Reading mutations in a nanobody against a GNAT family acetyltransferase

The target is a GNAT family acetyltransferase, one of a group of enzymes that transfer acetyl groups from acetyl-CoA.

Target sequence: MMSEIEYKEIHEFTKEDLQDLFLSVEWSSGHFPEKLQIAMRNFETVISAWDGDKLVGMICAMDDGIMTAYVHYLLVRPEYQDKGIGKELVLRVKEIYKDYLRIVVVGYDEEIGFYENCGFEKADDASPLFITDLWT

Starting nanobody: QVQLQESGGGLVQAGGSLRLSCAASGTTFSSNGWGWYRQAPGKQREWVAGISTSGSTYYADFVKGRFTISRDNAKNTVFLQMNSLKPEDTAVYYCNREILFPYTGERPWGKGTQVTVSS

Computed backbone of the complex, before any changes:
Amino acid sequence: MMSEIEYKEIHEFTKEDLQDLFLSVEWSSGHFPEKLQIAMRNFETVISAWDGDKLVGMICAMDDGIMTAYVHYLLVRPEYQDKGIGKELVLRVKEIYKDYLRIVVVGYDEEIGFYENCGFEKADDASPLFITDLWT
Amino acid sequence: QVQLQESGGGLVQAGGSLRLSCAASGTTFSSNGWGWYRQAPGKQREWVAGISTSGSTYYADFVKGRFTISRDNAKNTVFLQMNSLKPEDTAVYYCNREILFPYTGERPWGKGTQVTVSS
């Protein structure tokens, strides 16, 4: 049986839905669901994937309105992984930003293949640099 | 590829203490935050504690000052000192790299280390 996944472009989420999704992939930002609610309202693009009333995935991007989009959150509930939801979320972001000069993500090395299959290219001579605690 | 090896678990009476260790390889240990998680039979894995690259520590509410997370960057090792153990702390304990960026596939997990607290 194939469940139909519904994709929505909404910015309002309950704290419970956000916490449940983020903690399902052990993303510690899920311990700050009030901050996540604020973040979702402020991201320019938020696309969420739903199985009925269950939030099963999302992608979030910031942008400058014309040239650059930055994807920070991309996650899919474990039991829904490897079913094309992550790729569909990325493809929807690509369509929204098709006329922008660049879409940027920072990915872990072991996941570069996923992003390349979505059309990203690895930057060989550039590194992400942080002023952060590198926690969450 | 990230590899994780947890150790230090065992059988202990309620009120006792254990110190868990996790050796990590296949990533730059000092550039990441690290966390401890636990999973009891029939339950989802739950976060216990986290430690940032600068050594700031964070704990789940149920810890209530009983556990202390620490790290030794020279040994690529994260620790969990567990004091005043209760039967409800019985679980397999796992470490992992805390994620700051998207992780879209299945995260690498070690075998974990069993902690059993008897009354």

The site includes the target's loop residues Glu26 and Trp27, a strand from His72 to Leu74, aromatic Tyr108 with acidic Glu110 and Glu111, and a tail from Asp133 to Thr136. The nanobody reaches it mainly through CDR3, helped by CDR2 and the framework. Numbering is sequential along each chain and follows no antibody scheme. All structures and binding outcomes here are computed, with no experiment behind them. Each variant mutates the working design, the best nanobody so far, and is compared with it.

What is the predicted binding consequence of Ser52→His in CDR2 with Pro102→Asn in CDR3?

Result: Greatly reduced binding is predicted. Ser52 hydrogen-bonds to the target's Asp133, and Pro102 nestles among its Trp27, His72, Tyr73 and Leu74. The variant has no reliable pose, so its contacts are unknown. Polar asparagine may suit that largely hydrophobic pocket poorly, but either mutation could be responsible.

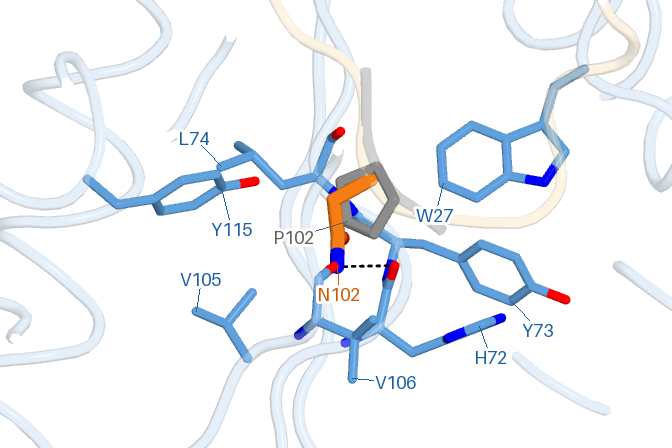
Pro102→Asn near Trp27, His72, Tyr73 and Leu74, with the old side chain gray, the new one orange and target residues blue. Each close-up shows one of several predicted models, with close polar atoms joined by dashes; a bond that most other predictions lack is treated as absent in the text.

True or false: Glu98→Asp with Pro102→Gly, both in CDR3, changes predicted binding very little.

Result: False; predicted binding deteriorates. The shorter Asp98 keeps contact with the target's Trp135 but gives up the hydrogen bond to Ser28, while its backbone bonds to Tyr108. Gly102 only grazes the pocket that proline occupies. Despite some new polar contacts elsewhere, lost packing and a looser loop may be costly, though the two mutations cannot be separated.

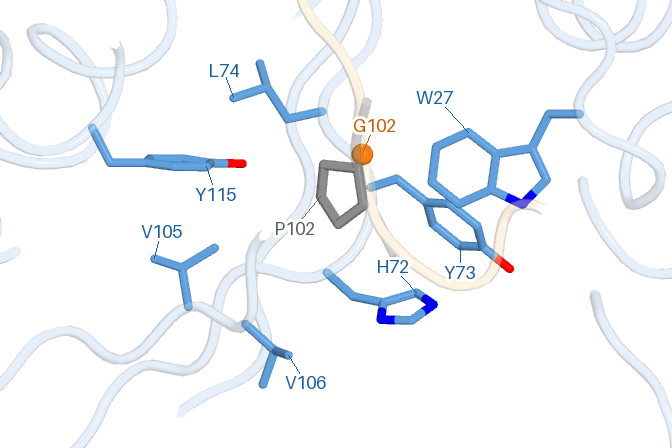
Pro102→Gly among the target's Trp27, His72, Tyr73 and Leu74.

How does Ile99→Leu in CDR3 look for binding?

Result: Promising: predicted binding improves. Both residues lie against the target's Trp27 and Tyr108 and make a backbone hydrogen bond to Trp27, and the nanobody's Ser56 even loses a bond to Asp133. The contacts do not explain the gain, though leucine's branching may fit the aromatic rings better. Leu99 enters the working design.

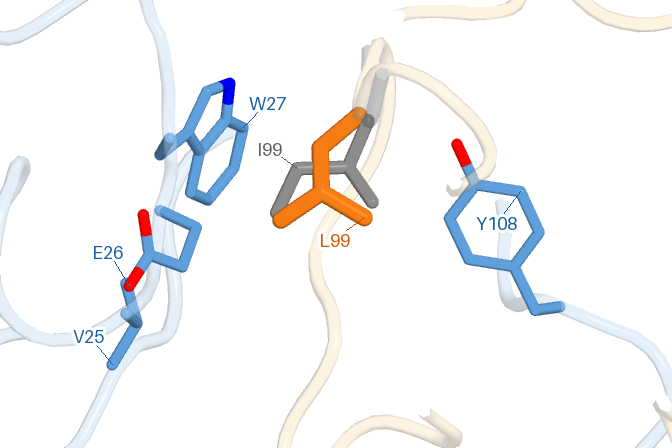
Ile99→Leu beside the target's Trp27 and Tyr108.

Summarise the predicted effect of Pro102→Tyr on binding.

Result: Modelled binding falls sharply, and no dependable pose emerges. Proline sits against the target's His72, Tyr73 and Leu74, where a large aromatic ring probably lacks room.

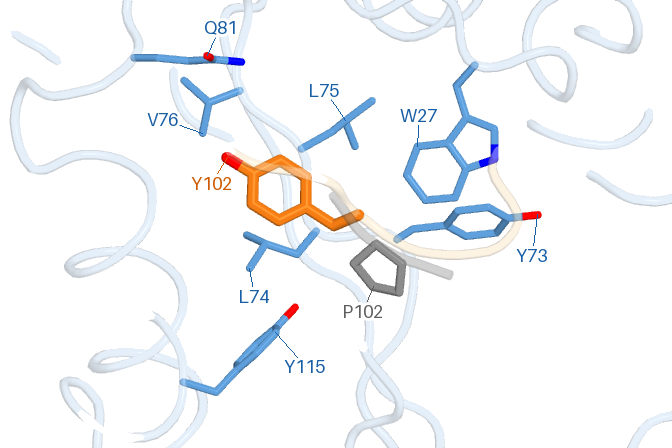
Pro102→Tyr near the target's Trp27, Tyr73 and Leu74.

True or false: Tyr103→Ser in CDR3 makes little difference to predicted binding.

Result: False; predicted binding deteriorates severely. Tyr103 rests against the target's Tyr108, Glu110 and Glu111 and hydrogen-bonds to Glu110. The variant cannot be placed with confidence. Serine keeps a hydroxyl, but is probably too short to cover that surface.

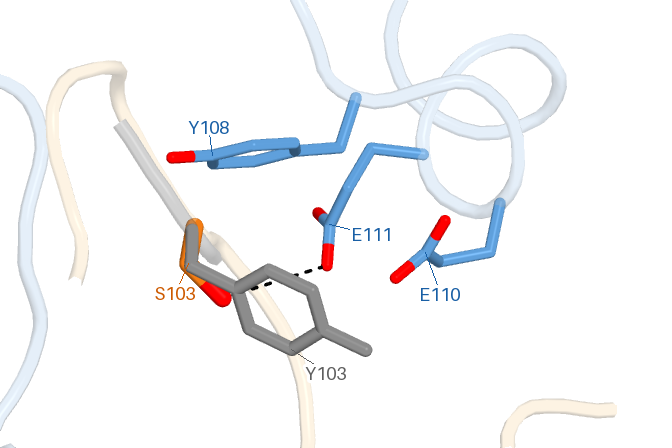
Tyr103→Ser beside the target's Tyr108, Glu110 and Glu111.

How does Phe101→Met in CDR3 look for binding?

Result: Very poor; predicted binding drops steeply, with no convincing pose. Phe101 touches the target's Val106 and Tyr108, and its backbone bonds to Tyr108. Methionine is hydrophobic too, so the flat, rigid ring is probably what this patch needs.

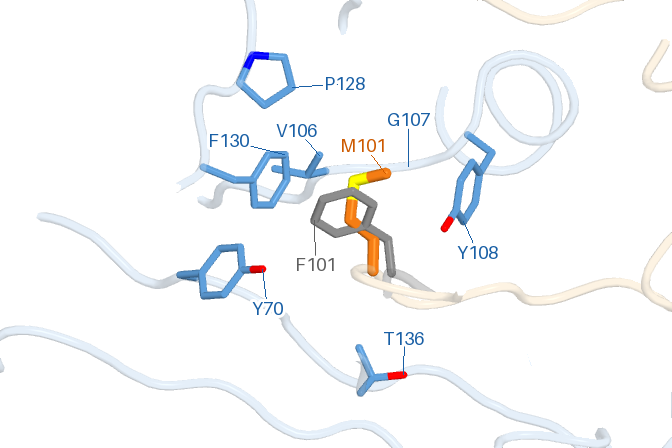
Phe101→Met near the target's Val106, Tyr108 and Phe130.

What does Tyr103→Leu do to predicted binding?

Result: Predicted binding is greatly reduced, and the pose is uncertain. Leucine has neither the ring that meets the target's Tyr108 nor the hydroxyl that reaches Glu110. Hydrophobic bulk alone seems insufficient here.

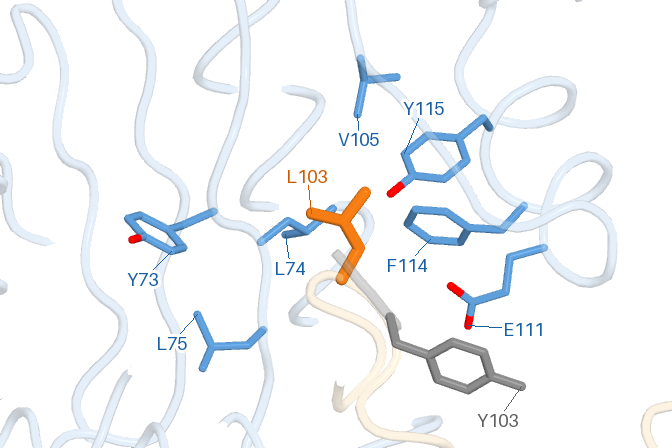
Tyr103→Leu, laid onto the earlier design's pose, near the target's Leu74, Glu111 and Phe114.

True or false: Pro102→Ala with Thr104→Ile, both in CDR3, changes predicted binding very little.

Result: False; predicted binding improves. Ala102 touches the target's Trp27 and Leu74, giving up proline's contacts with His72 and Tyr73. Ile104 loses threonine's side-chain hydrogen bond to Glu111, but keeps the backbone bond and nestles against Leu74, Glu111 and Phe114. A nonpolar side chain plausibly suits the leucine and phenylalanine there, although neither mutation is tested alone. Both are carried forward.

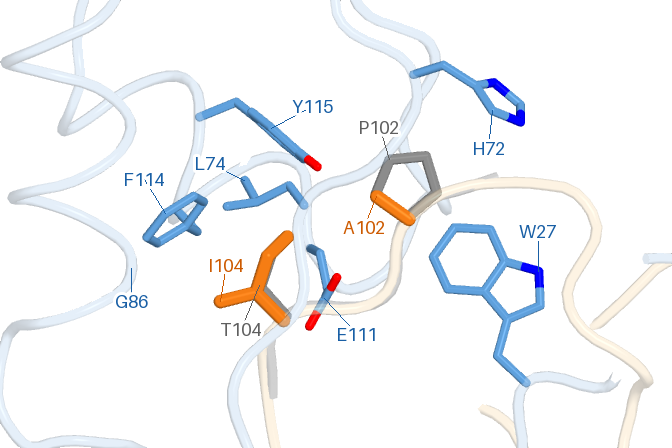
Pro102→Ala and Thr104→Ile among the target's Trp27, Leu74, Glu111 and Phe114.

How does Tyr103→Lys with Gly105→Gln in CDR3 look for binding?

Result: Poor; predicted binding deteriorates. Lys103 forms salt bridges with the target's Glu110 and Glu111, still touches Tyr108, and bonds backbone to backbone with Leu74. Gln105 keeps glycine's backbone bond to Glu111 and adds packing there, while the nanobody's Ala102 leaves Trp27. Charge pairing may not make up for the missing ring, but Gln105 could share the blame.

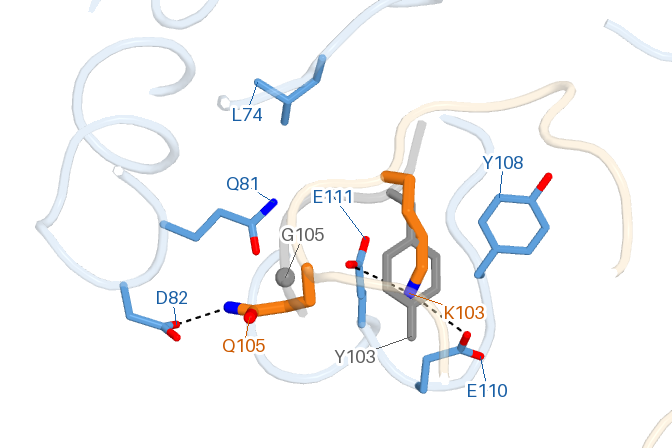
Tyr103→Lys and Gly105→Gln near the target's Leu74, Tyr108, Glu110 and Glu111.

Summarise the predicted binding consequence of Ile104→Tyr.

Result: Reduced binding is expected. Tyr104 still meets the target's Leu74 and Phe114 and keeps the backbone bond to Glu111, but loses isoleucine's packing against that glutamate. Contacts around the target's tail also shift. The spot seems to prefer a more compact side chain.

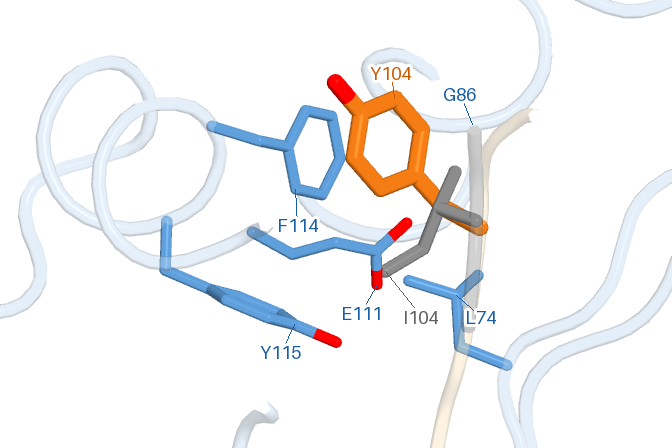
Ile104→Tyr beside the target's Leu74, Glu111 and Phe114.

True or false: Ser31→Met in CDR1 changes predicted binding very little.

Result: True; predicted binding is about the same. Serine and methionine alike merely brush the target's Trp135, so this position probably lies too far out to matter. The working design keeps Ser31.

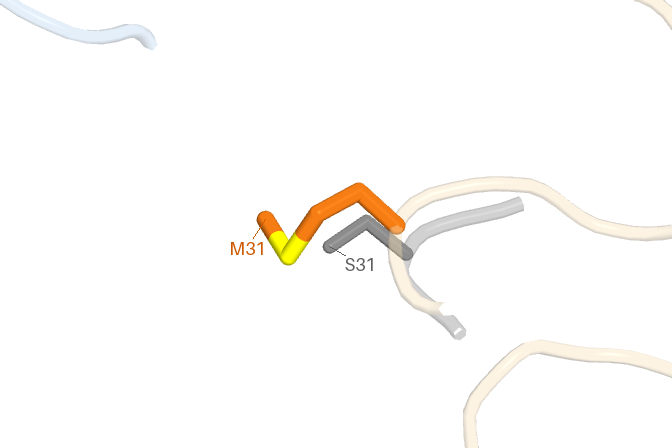
Ser31→Met, with no target residue close enough to be drawn.

How does Asn32→Ser in CDR1 with Leu99→Ile look for binding?

Result: Unfavorable; predicted binding weakens. Asn32 only skims the target's Tyr108 and Trp135, and Ser32 skims just Trp135. Ile99 holds on to Trp27 but loses leucine's contact with Tyr108, and the nanobody's Ala102 slips off Trp27. This agrees with the earlier preference for Leu99, although Ser32 may contribute.

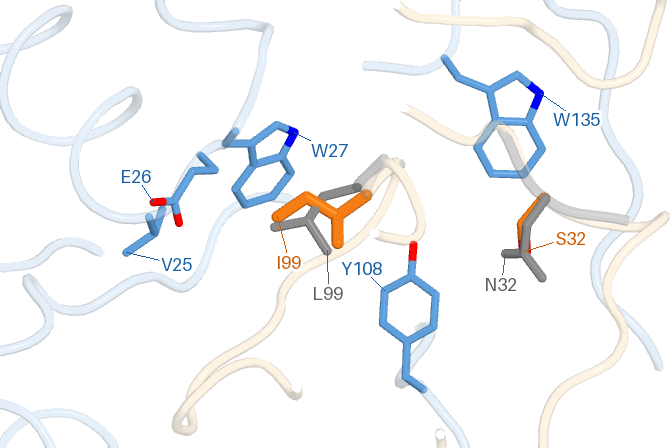
Leu99→Ile and Asn32→Ser near the target's Trp27, Tyr108 and Trp135.

What is the predicted binding consequence of Arg97→Phe in CDR3?

Result: Modelled binding is reduced. Phenylalanine preserves arginine's contact with the target's Tyr108 but cannot form its salt bridge to Glu110, and the nanobody's Tyr103 also loses packing there. A new salt bridge from framework Arg45 to the target's Glu26 does not compensate. Positive charge appears useful at position 97.

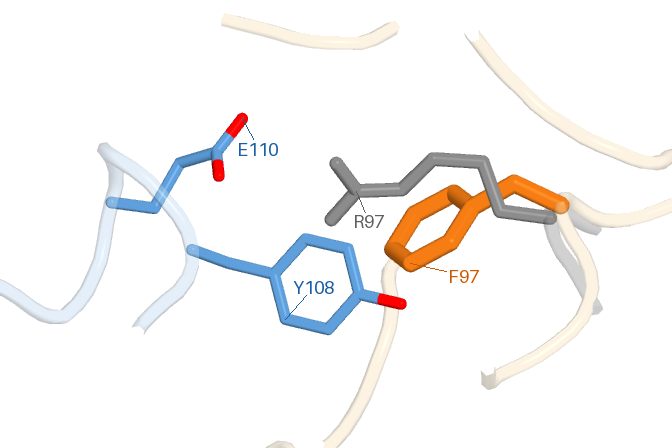
Arg97→Phe beside the target's Tyr108 and Glu110.

True or false: Ser52→Arg with Tyr103→Phe leaves predicted binding much as it is.

Result: False; predicted binding deteriorates. Arg52 keeps serine's hydrogen bond to the backbone of the target's Asp133 and spreads over Asp133, Leu134 and Trp135, while the nanobody's Thr53 and Tyr58 lose contacts with that tail. Phe103 retains tyrosine's packing but lacks the hydrogen bond to Glu110. Crowding at the tail, the missing hydroxyl or both could explain the loss.

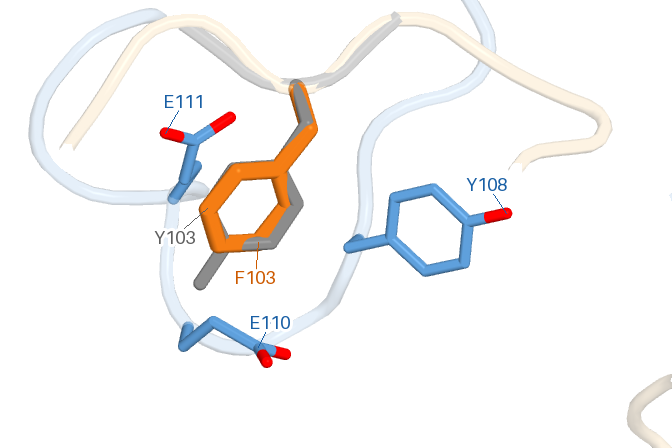
Tyr103→Phe beside the target's Tyr108, Glu110 and Glu111.

How does Tyr103→Arg look for binding?

Result: Very poor; predicted binding deteriorates sharply. Arg103 gains salt bridges to the target's Glu110 and Glu111 and a backbone bond to Leu74, but loses contact with Tyr108. As in the lysine variant, the nanobody's Ala102 leaves Trp27. Tyrosine's fit seems to be worth more than complementary charge.

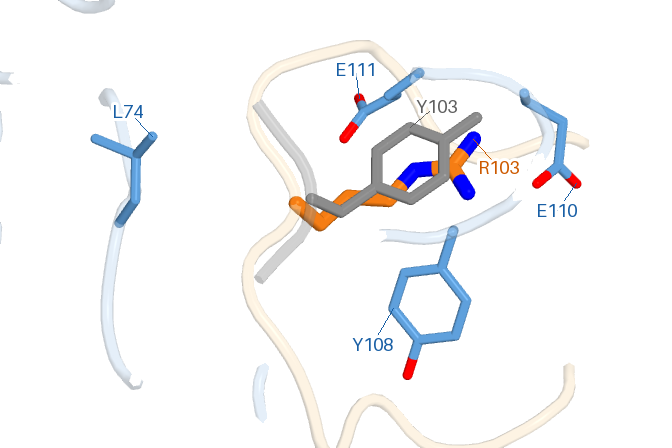
Tyr103→Arg near the target's Leu74, Tyr108, Glu110 and Glu111.

Summarise the predicted effect of Tyr103→Glu on binding.

Result: A large loss of binding is predicted, with no trustworthy pose. The mutation removes the ring that lies against the target's Tyr108 and puts a negative charge where Glu110 and Glu111 would probably repel it.

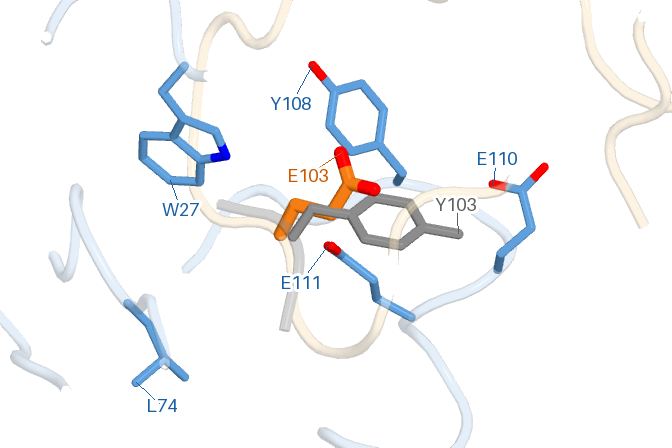
Tyr103→Glu near the target's Tyr108, Glu110 and Glu111.

True or false: Gly33→Ala in CDR1 with Ser52→Thr changes predicted binding very little.

Result: True; predicted binding holds roughly steady. Ala33 rests on the target's Trp135, which glycine only grazes. Thr52 also touches Trp135, but loses serine's hydrogen bond to the Asp133 backbone. Gains and losses may cancel, and neither mutation is kept.

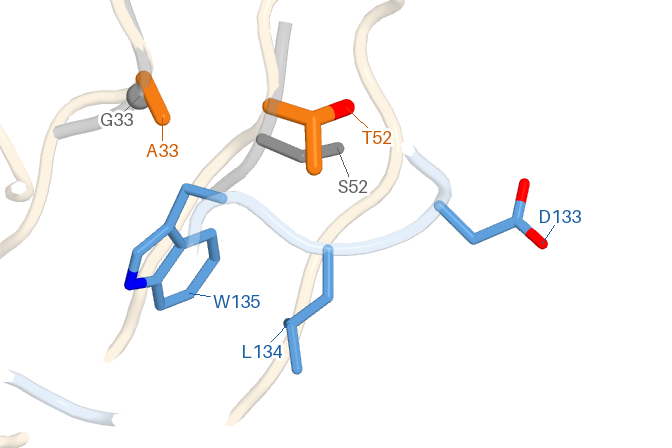
Ser52→Thr and Gly33→Ala beside the target's Asp133, Leu134 and Trp135.

How does Gly50→Pro in CDR2 with Glu106→Gln in CDR3 look for binding?

Result: Promising: predicted binding improves. Gly50 has no steady target contact, whereas Pro50 lies against the target's Trp135, which framework Trp47 now touches too. Gln106 keeps glutamate's backbone bond to the target's Gln81 and adds side-chain bonds to Gln81 and the backbone of Pro78. Unlike glutamate, its amide can donate hydrogen bonds. Either mutation could drive the gain, and both are kept.

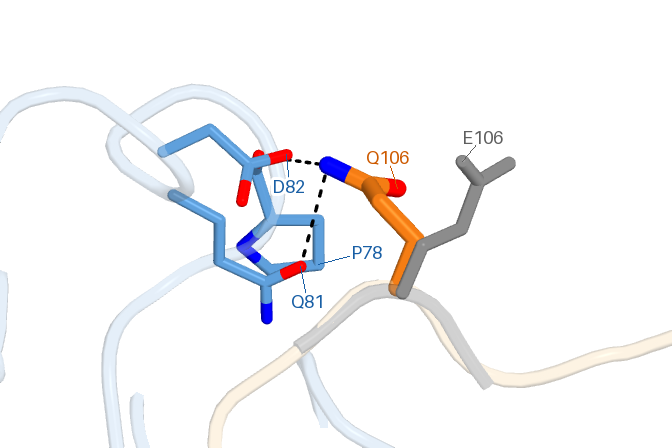
Glu106→Gln near the target's Pro78, Gln81 and Asp82.

This last variant is the best design overall, carrying Gly50→Pro, Ile99→Leu, Pro102→Ala, Thr104→Ile and Glu106→Gln. It is predicted to bind far better than the starting nanobody, though confidence in its modelled interface is only moderate.

Final nanobody: QVQLQESGGGLVQAGGSLRLSCAASGTTFSSNGWGWYRQAPGKQREWVAPISTSGSTYYADFVKGRFTISRDNAKNTVFLQMNSLKPEDTAVYYCNRELLFAYIGQRPWGKGTQVTVSS

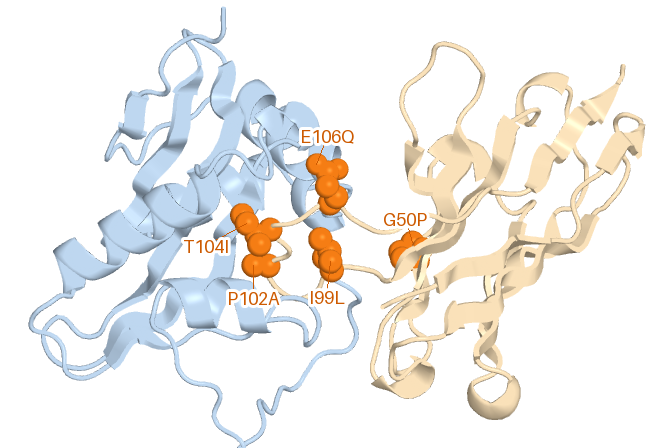
The whole final complex, with the target pale blue, the nanobody pale orange and side chains that differ from the start as orange spheres.

Against this target, the predictions favor a closely fitted CDR3. The nanobody's Phe101 and Tyr103 supply aromatic rings around the target's Tyr108, and Arg97 pairs with Glu110. Tyr103 has no hydrogen bond to Glu110 in the final model, so its shape may count for more than that bond. Leucine is preferred at position 99, against Trp27 and Tyr108. Small Ala102 together with nonpolar Ile104 suits the surface around Leu74 and Phe114. At the edges, Pro50 against Trp135 and Gln106 bonding to Pro78 and Gln81 are favored as a pair.

The predictions argue against large rings at nanobody positions 102 and 104, methionine at 101, and losing the charge at 97. Every variant that replaces Tyr103 fares worse, even with new salt bridges. Variants with a bulky residue at 52, or with glycine or asparagine at 102, also fare worse, though each carries a second mutation that may be the cause.